# Tuning a minibinder against a phage portal protein

The starting design is a helical minibinder of 94 residues, and modelling finds no reliable way to seat it on its target, a phage portal protein (possibly just one domain).

Target sequence: MTEELLKEAEVLVEESNEEEIEFDFLKEIELANDAGVTRTVYAPNIVPGRVYRKAISLQYQTRQRMYKNDGKGKYEKDEKGHYIPLEATEESELGLLELQEEFLVEYFNNQFTVEELRNGLDARKYQETLDHAYNSALGNPTVEVKKK

Starting binder: SEEEERKYILKKLKAMLVQIAIYIDRGMLFEANEFLVRFVESLGDYGKEIIEELSEIGDIIERGPSLPPDELREFLEEFFEYLKEKIKEMEKEQ

Folding the sequences together gives this model.
Amino acid sequence: MTEELLKEAEVLVEESNEEEIEFDFLKEIELANDAGVTRTVYAPNIVPGRVYRKAISLQYQTRQRMYKNDGKGKYEKDEKGHYIPLEATEESELGLLELQEEFLVEYFNNQFTVEELRNGLDARKYQETLDHAYNSALGNPTVEVKKK
Amino acid sequence: SEEEERKYILKKLKAMLVQIAIYIDRGMLFEANEFLVRFVESLGDYGKEIIEELSEIGDIIERGPSLPPDELREFLEEFFEYLKEKIKEMEKEQ
Repeated sequence: MTEELLKEAEVLVEESNEEEIEFDFLKEIELANDAGVTRTVYAPNIVPGRVYRKAISLQYQTRQRMYKNDGKGKYEKDEKGHYIPLEATEESELGLLELQEEFLVEYFNNQFTVEELRNGLDARKYQETLDHAYNSALGNPTVEVKKK
Repeated sequence: SEEEERKYILKKLKAMLVQIAIYIDRGMLFEANEFLVRFVESLGDYGKEIIEELSEIGDIIERGPSLPPDELREFLEEFFEYLKEKIKEMEKEQ
């Protein structure tokens, strides 16, 4: 049962006494301006249903870019019943990234633009932040390791 | 330092263990696989060791999302057990 795996993981973490592991929703990001001065942007107190619906849409758009399909929700399968991957290209990968960026901006209620995001968010935590917003909007907390 | 890096990696493995379990529990198998791929990549050279130690991880990275859901779930559960044992091993080596 999948509930048993989660319980096992939580016990292992508790036995390890790891104070720096947290389960949280994305609450804020730091953006640097052109001068390198950072500001903190806070997420709204609630995630509106409009954003939740966009998270669902992003989920499907991601799959449509990864697997051969008819554009209507039907995916082609090979002789073994496996989905057939589309070739990853620079255009397809950056296109997916742009969808994720647009989602993050909407998650923060358009308090910054995609351009400000691209120029201001530390690239070393870029994808992690995009994923965190997506999961938060779907009601899934993200497990984080805090740096000391 | 090398000791601080190992401790950080251990904490990340524990976090991943919980995150994979959450995805599996909620049936978010494609998201779990995507997370696994990015997580292994984020570990640098250590991630390469994980791939080499468990040849099936290399296969899942390339073909996981194309697998039927039952097969992907089985792999993710096997990876969960691998990760759990790896964590225990690293804790004993301290």

All structures and binding effects here are computed rather than measured. Each variant edits the binder and is compared with the parent, the best design so far.

## 1. Ile22→Asn

Does Ile22→Asn, in the first helix, hurt binding? No, it is predicted to help greatly, and this variant becomes the parent.

The binder now settles into place. Asn22 rests against the target's Leu6 and Asn140 and hydrogen-bonds to Asn140 and the Gly139 backbone. Its amide probably satisfies this polar loop as isoleucine cannot.

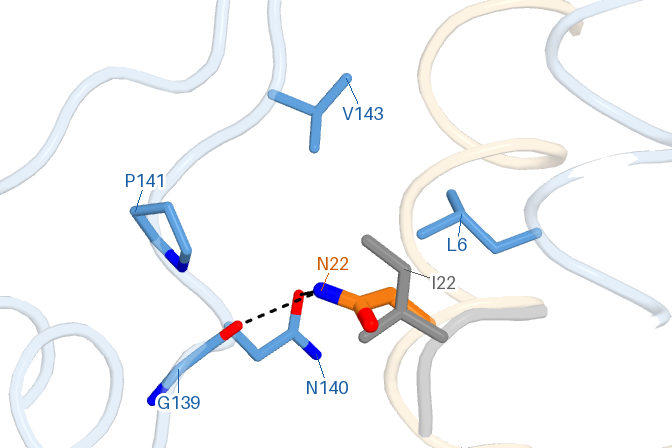
Ile22→Asn near the target's Leu6, Gly139 and Asn140, with the old side chain gray, the new orange and target residues blue. Throughout, dashed lines are the polar contacts of just the one model drawn; the discussion ignores those that don't recur across predictions.

## 2. Lys7→Glu and Phe30→Tyr

Do Lys7→Glu and Phe30→Tyr cost any binding? No, the model predicts a gain, and both carry forward.

Position 7, in the first helix, goes from no stable contact to grazing the target's Lys147. In the second helix, ring 30 shifts from the target's Met66 to Arg63, which also gains a hydrogen bond to the binder's Pro65 backbone. Either edit could be responsible.

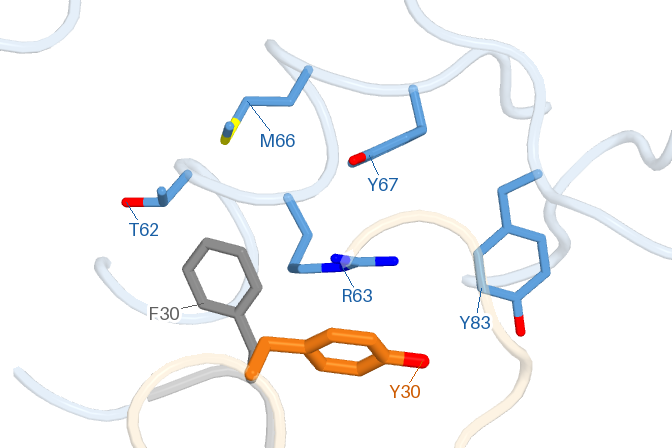
Phe30→Tyr with the target's Arg63, Met66 and Tyr67.

## 3. Gln19→Asn and Glu31→His

Do Gln19→Asn and Glu31→His reduce binding? Yes, predicted binding falls, so the parent stays.

In the first helix, the shorter Asn19 still bonds to the target's Asn140 and Pro141 but loses glutamine's hydrogen bond to the Val143 backbone. In the second, His31 keeps glutamate's bonds to the target's Gln59 and Tyr134. Lost reach may matter, though the edits cannot be separated.

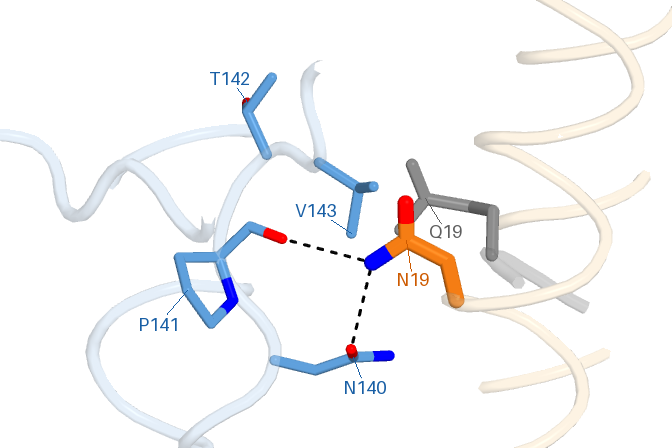
Gln19→Asn beside target residues Asn140 to Val143.

## 4. Tyr30→Lys

Does Tyr30→Lys make a better binder? No, a much worse one by prediction, and it is dropped.

Tyrosine lay against the target's Arg63, whereas lysine only brushes Tyr67, and the binder's Pro65 loses its bond to Arg63. An aromatic face probably suits arginine better than another positive charge does.

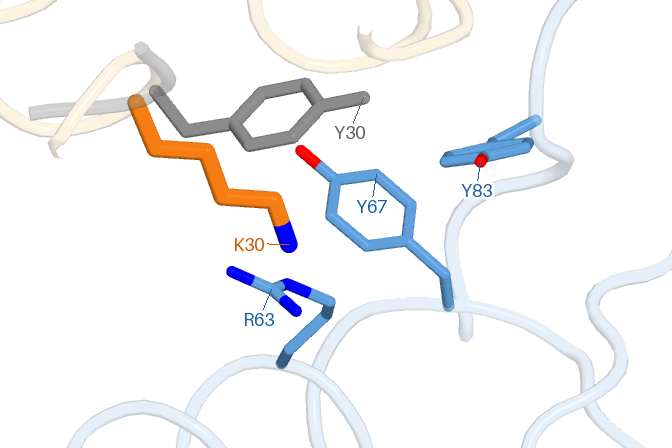
Tyr30→Lys with the target's Arg63, Tyr67 and Tyr83.

## 5. Ala15→Trp and Met28→Leu

What is the verdict on Ala15→Trp with Met28→Leu? The pair is predicted to be highly detrimental and is discarded.

The binder no longer docks convincingly. Ala15, in the first helix, lightly touched the target's Val143 and Val145, while the loop residue Met28 lay against Asn135, Leu138 and Asn140. Tryptophan may be too bulky, or branched leucine may fit poorly.

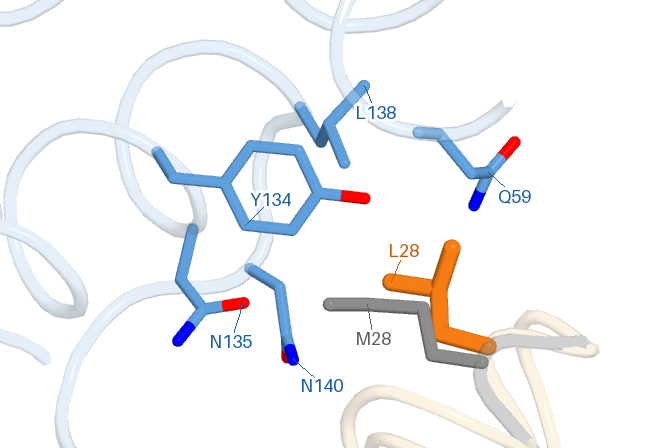
Met28→Leu near the target's Asn135, Leu138 and Asn140.

## 6. Pro65→Glu

Is the Pro65→Glu variant better than its parent? No, they are about level in the model, and proline stays.

This fourth-helix position keeps its backbone hydrogen bond to the target's Tyr67 and loses the one to Arg63. That bond therefore seems dispensable, suggesting that Lys30 suffered for another reason.

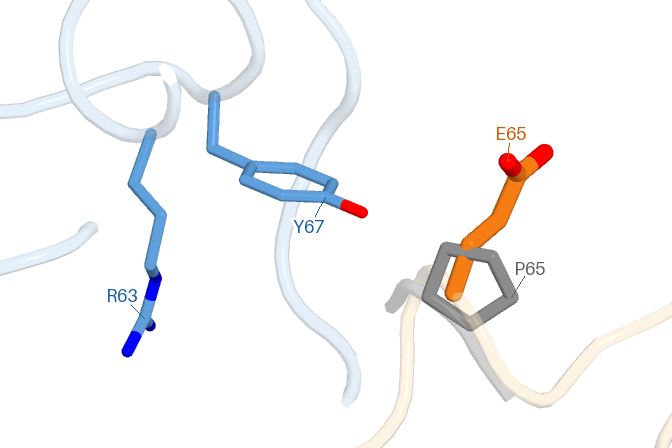
Pro65→Glu with the target's Arg63 and Tyr67.

## 7. Ala21→Leu

Would Ala21→Leu hurt binding? Yes, predicted binding suffers badly, so alanine remains.

Ala21, in the first helix, sits against the target's Leu5. With leucine, no dependable placement emerges. The helix probably lies too close here to admit more than a small side chain.

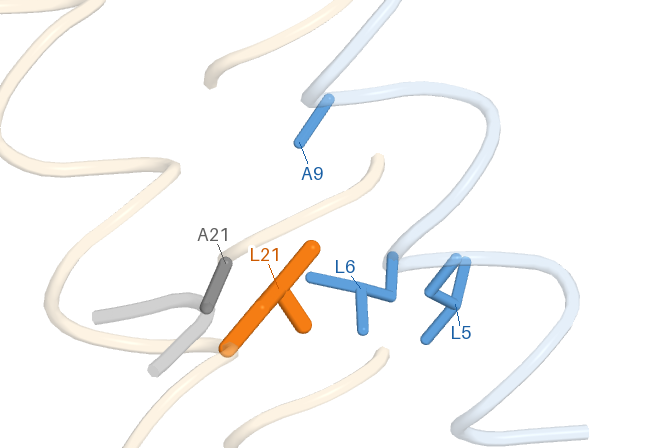
Ala21→Leu facing the target's Leu5, Leu6 and Ala9.

## 8. Val18→Trp

Does Val18→Trp cost anything? Yes, a great deal of predicted binding, and the parent stands.

From the first helix, valine nestles among the target's Ile21, Phe23 and Val143. Tryptophan leaves Ile21 and spreads toward Leu6, Val13 and Pro141, while the binder's Lys14 loses its salt bridge to the target's Glu19. The large ring seems to disturb the surrounding fit.

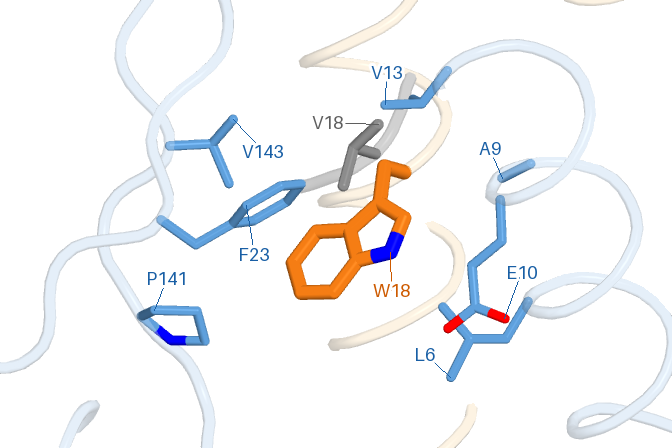
Val18→Trp among target residues including Leu6, Val13, Phe23 and Val143.

## 9. Asp25→Gly and Tyr30→Lys

Do Asp25→Gly and Tyr30→Lys together reduce binding? Yes, sharply according to the model, and neither is kept.

Asp25, in the first helix, hydrogen-bonds to the backbone of the target's Glu4, Leu5 and Leu6, as aspartate often does when capping a helix. Glycine merely grazes Thr2. However, Lys30 again leaves the target's Arg63 and was very damaging alone, so glycine's share is unknown.

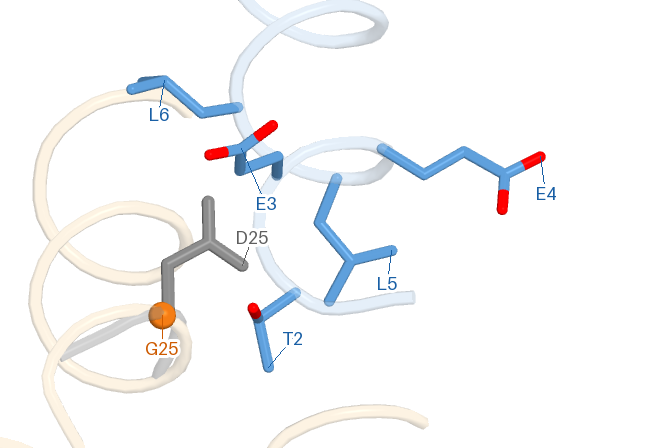
Asp25→Gly beside target residues Thr2 to Leu6.

## 10. Asn22→Phe and Ser66→Phe

Do Asn22→Phe and Ser66→Phe improve the binder? No, it is predicted to be worse, and both are set aside.

Phe22 reaches the target's Phe23, Pro141 and Val143 but gives up the hydrogen bonds to Gly139 and Asn140. In the fourth helix, Phe66 keeps serine's backbone bond to the target's Tyr83 while packing against Tyr67 and Pro85. Losing the amide is a plausible cause, though not an isolated one.

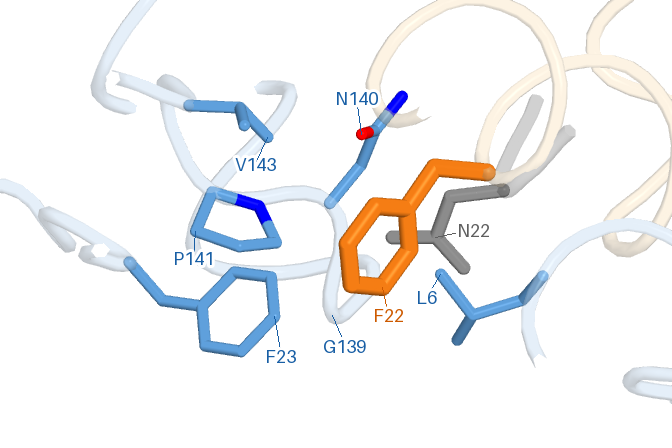
Asn22→Phe with the target's Phe23, Gly139, Asn140 and Val143.

## 11. Leu67→Met

How does Leu67→Met fare? It is beneficial in the model, giving a new parent.

This loop leucine leaned on the target's His82. Methionine only skims His82 and Tyr83, but the binder's Glu71 gains a hydrogen bond to His82. The more flexible side chain may make room for that bond.

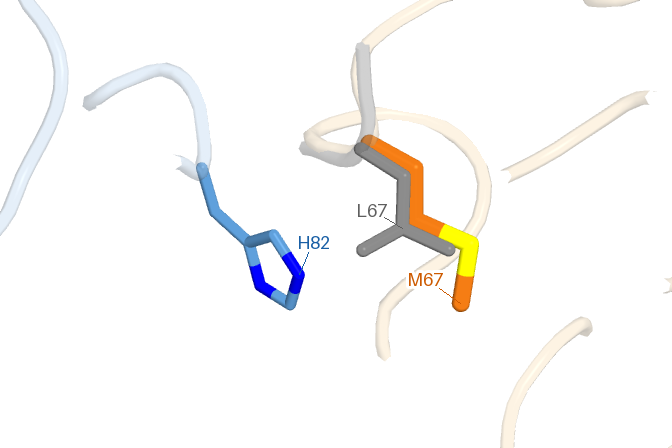
Leu67→Met beside the target's His82.

## 12. Lys14→Ile

Is the Lys14→Ile variant the better binder? No, it is predicted to be far poorer, and lysine stays.

From the first helix, lysine lies along the target's Val13 and Val145 and forms a salt bridge with Glu19. Isoleucine touches Val13 and Ile21 but cannot pair with a charge, and the binder's Val18 and Gln19 lose contacts too. The site apparently needs lysine's reach and charge.

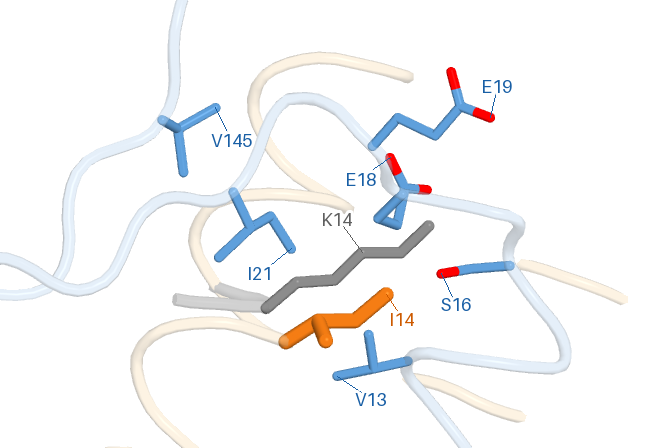
Lys14→Ile with the target's Val13, Glu19, Ile21 and Val145.

## 13. Asp25→Ile and Glu71→Ser

Would Asp25→Ile with Glu71→Ser hurt binding? Yes, severely by prediction, so the parent is unchanged.

The model can no longer place the binder reliably. Isoleucine's side chain cannot cap the target's first helix, and serine, in the binder's fifth helix, may be too short to reach the target's His82. Either loss could contribute.

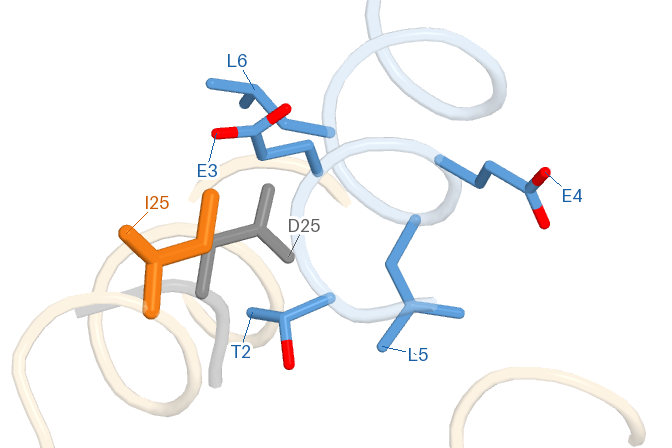
Asp25→Ile near target residues Thr2 to Leu6.

## 14. Gln19→Leu

Does Gln19→Leu cost binding? Yes, the predicted loss is large, and glutamine is retained.

Leucine still touches the target's Val143 but forfeits the hydrogen bonds to Asn140 and the Pro141 and Val143 backbone. The binder's Asn22 loses its bonds as well, suggesting that the two amides work together.

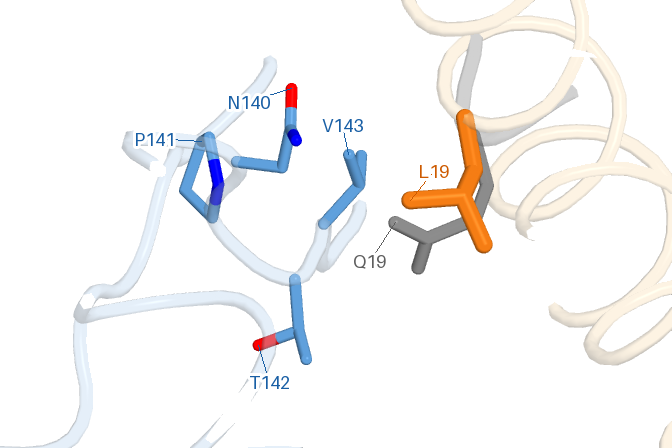
Gln19→Leu alongside the target's Asn140, Pro141 and Val143.

## 15. Arg26→Leu

Does Arg26→Leu reduce binding? No, predicted binding roughly holds, though the edit is not adopted.

Late in the first helix, arginine hydrogen-bonds to the target's Gly139 backbone. Leucine instead rests against Gly139 and Asn140. Either the bond matters little or the packing compensates.

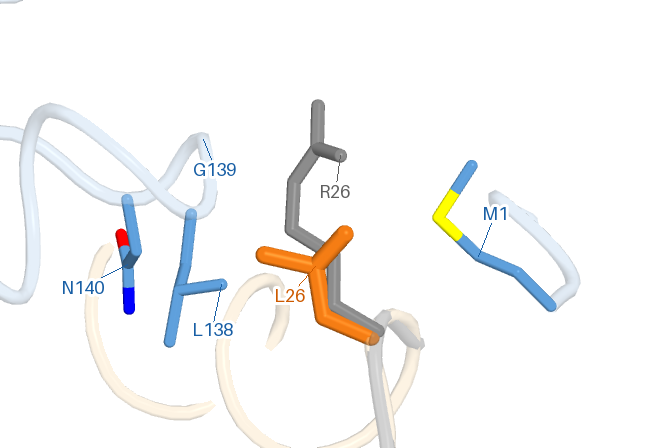
Arg26→Leu with the target's Leu138, Gly139 and Asn140.

## What this target wants

The best design is variant 11, carrying Lys7→Glu, Ile22→Asn, Phe30→Tyr and Leu67→Met. It docks confidently in the model and is predicted to bind far better than the start.

Final binder: SEEEEREYILKKLKAMLVQIANYIDRGMLYEANEFLVRFVESLGDYGKEIIEELSEIGDIIERGPSMPPDELREFLEEFFEYLKEKIKEMEKEQ

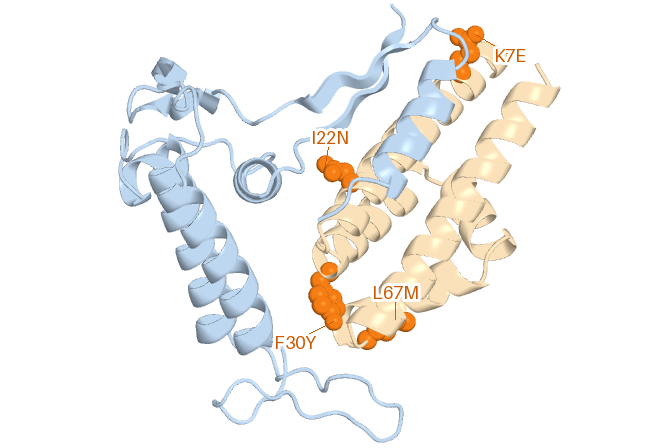
The final complex, with the target pale blue, the binder pale orange and side chains that differ from the start as orange spheres.

The binder's first helix carries much of the interface. The predictions favor amides at Gln19 and Asn22 for the target's Gly139–Val143 stretch, compact side chains at Val18 and Ala21 for its hydrophobic surface, and a long positive Lys14 opposite its Glu19. Asp25 caps the target's first helix, though it was never edited alone.

Elsewhere, they favor an aromatic Tyr30 against the target's Arg63, and a flexible Met67 with Glu71 near its His82. Binder positions 26 and 65 each tolerate the one replacement tried. The predictions argue against adding bulk at 18 or 21, placing lysine at 30, and trading the polar groups at 14 or 19 for hydrophobic ones.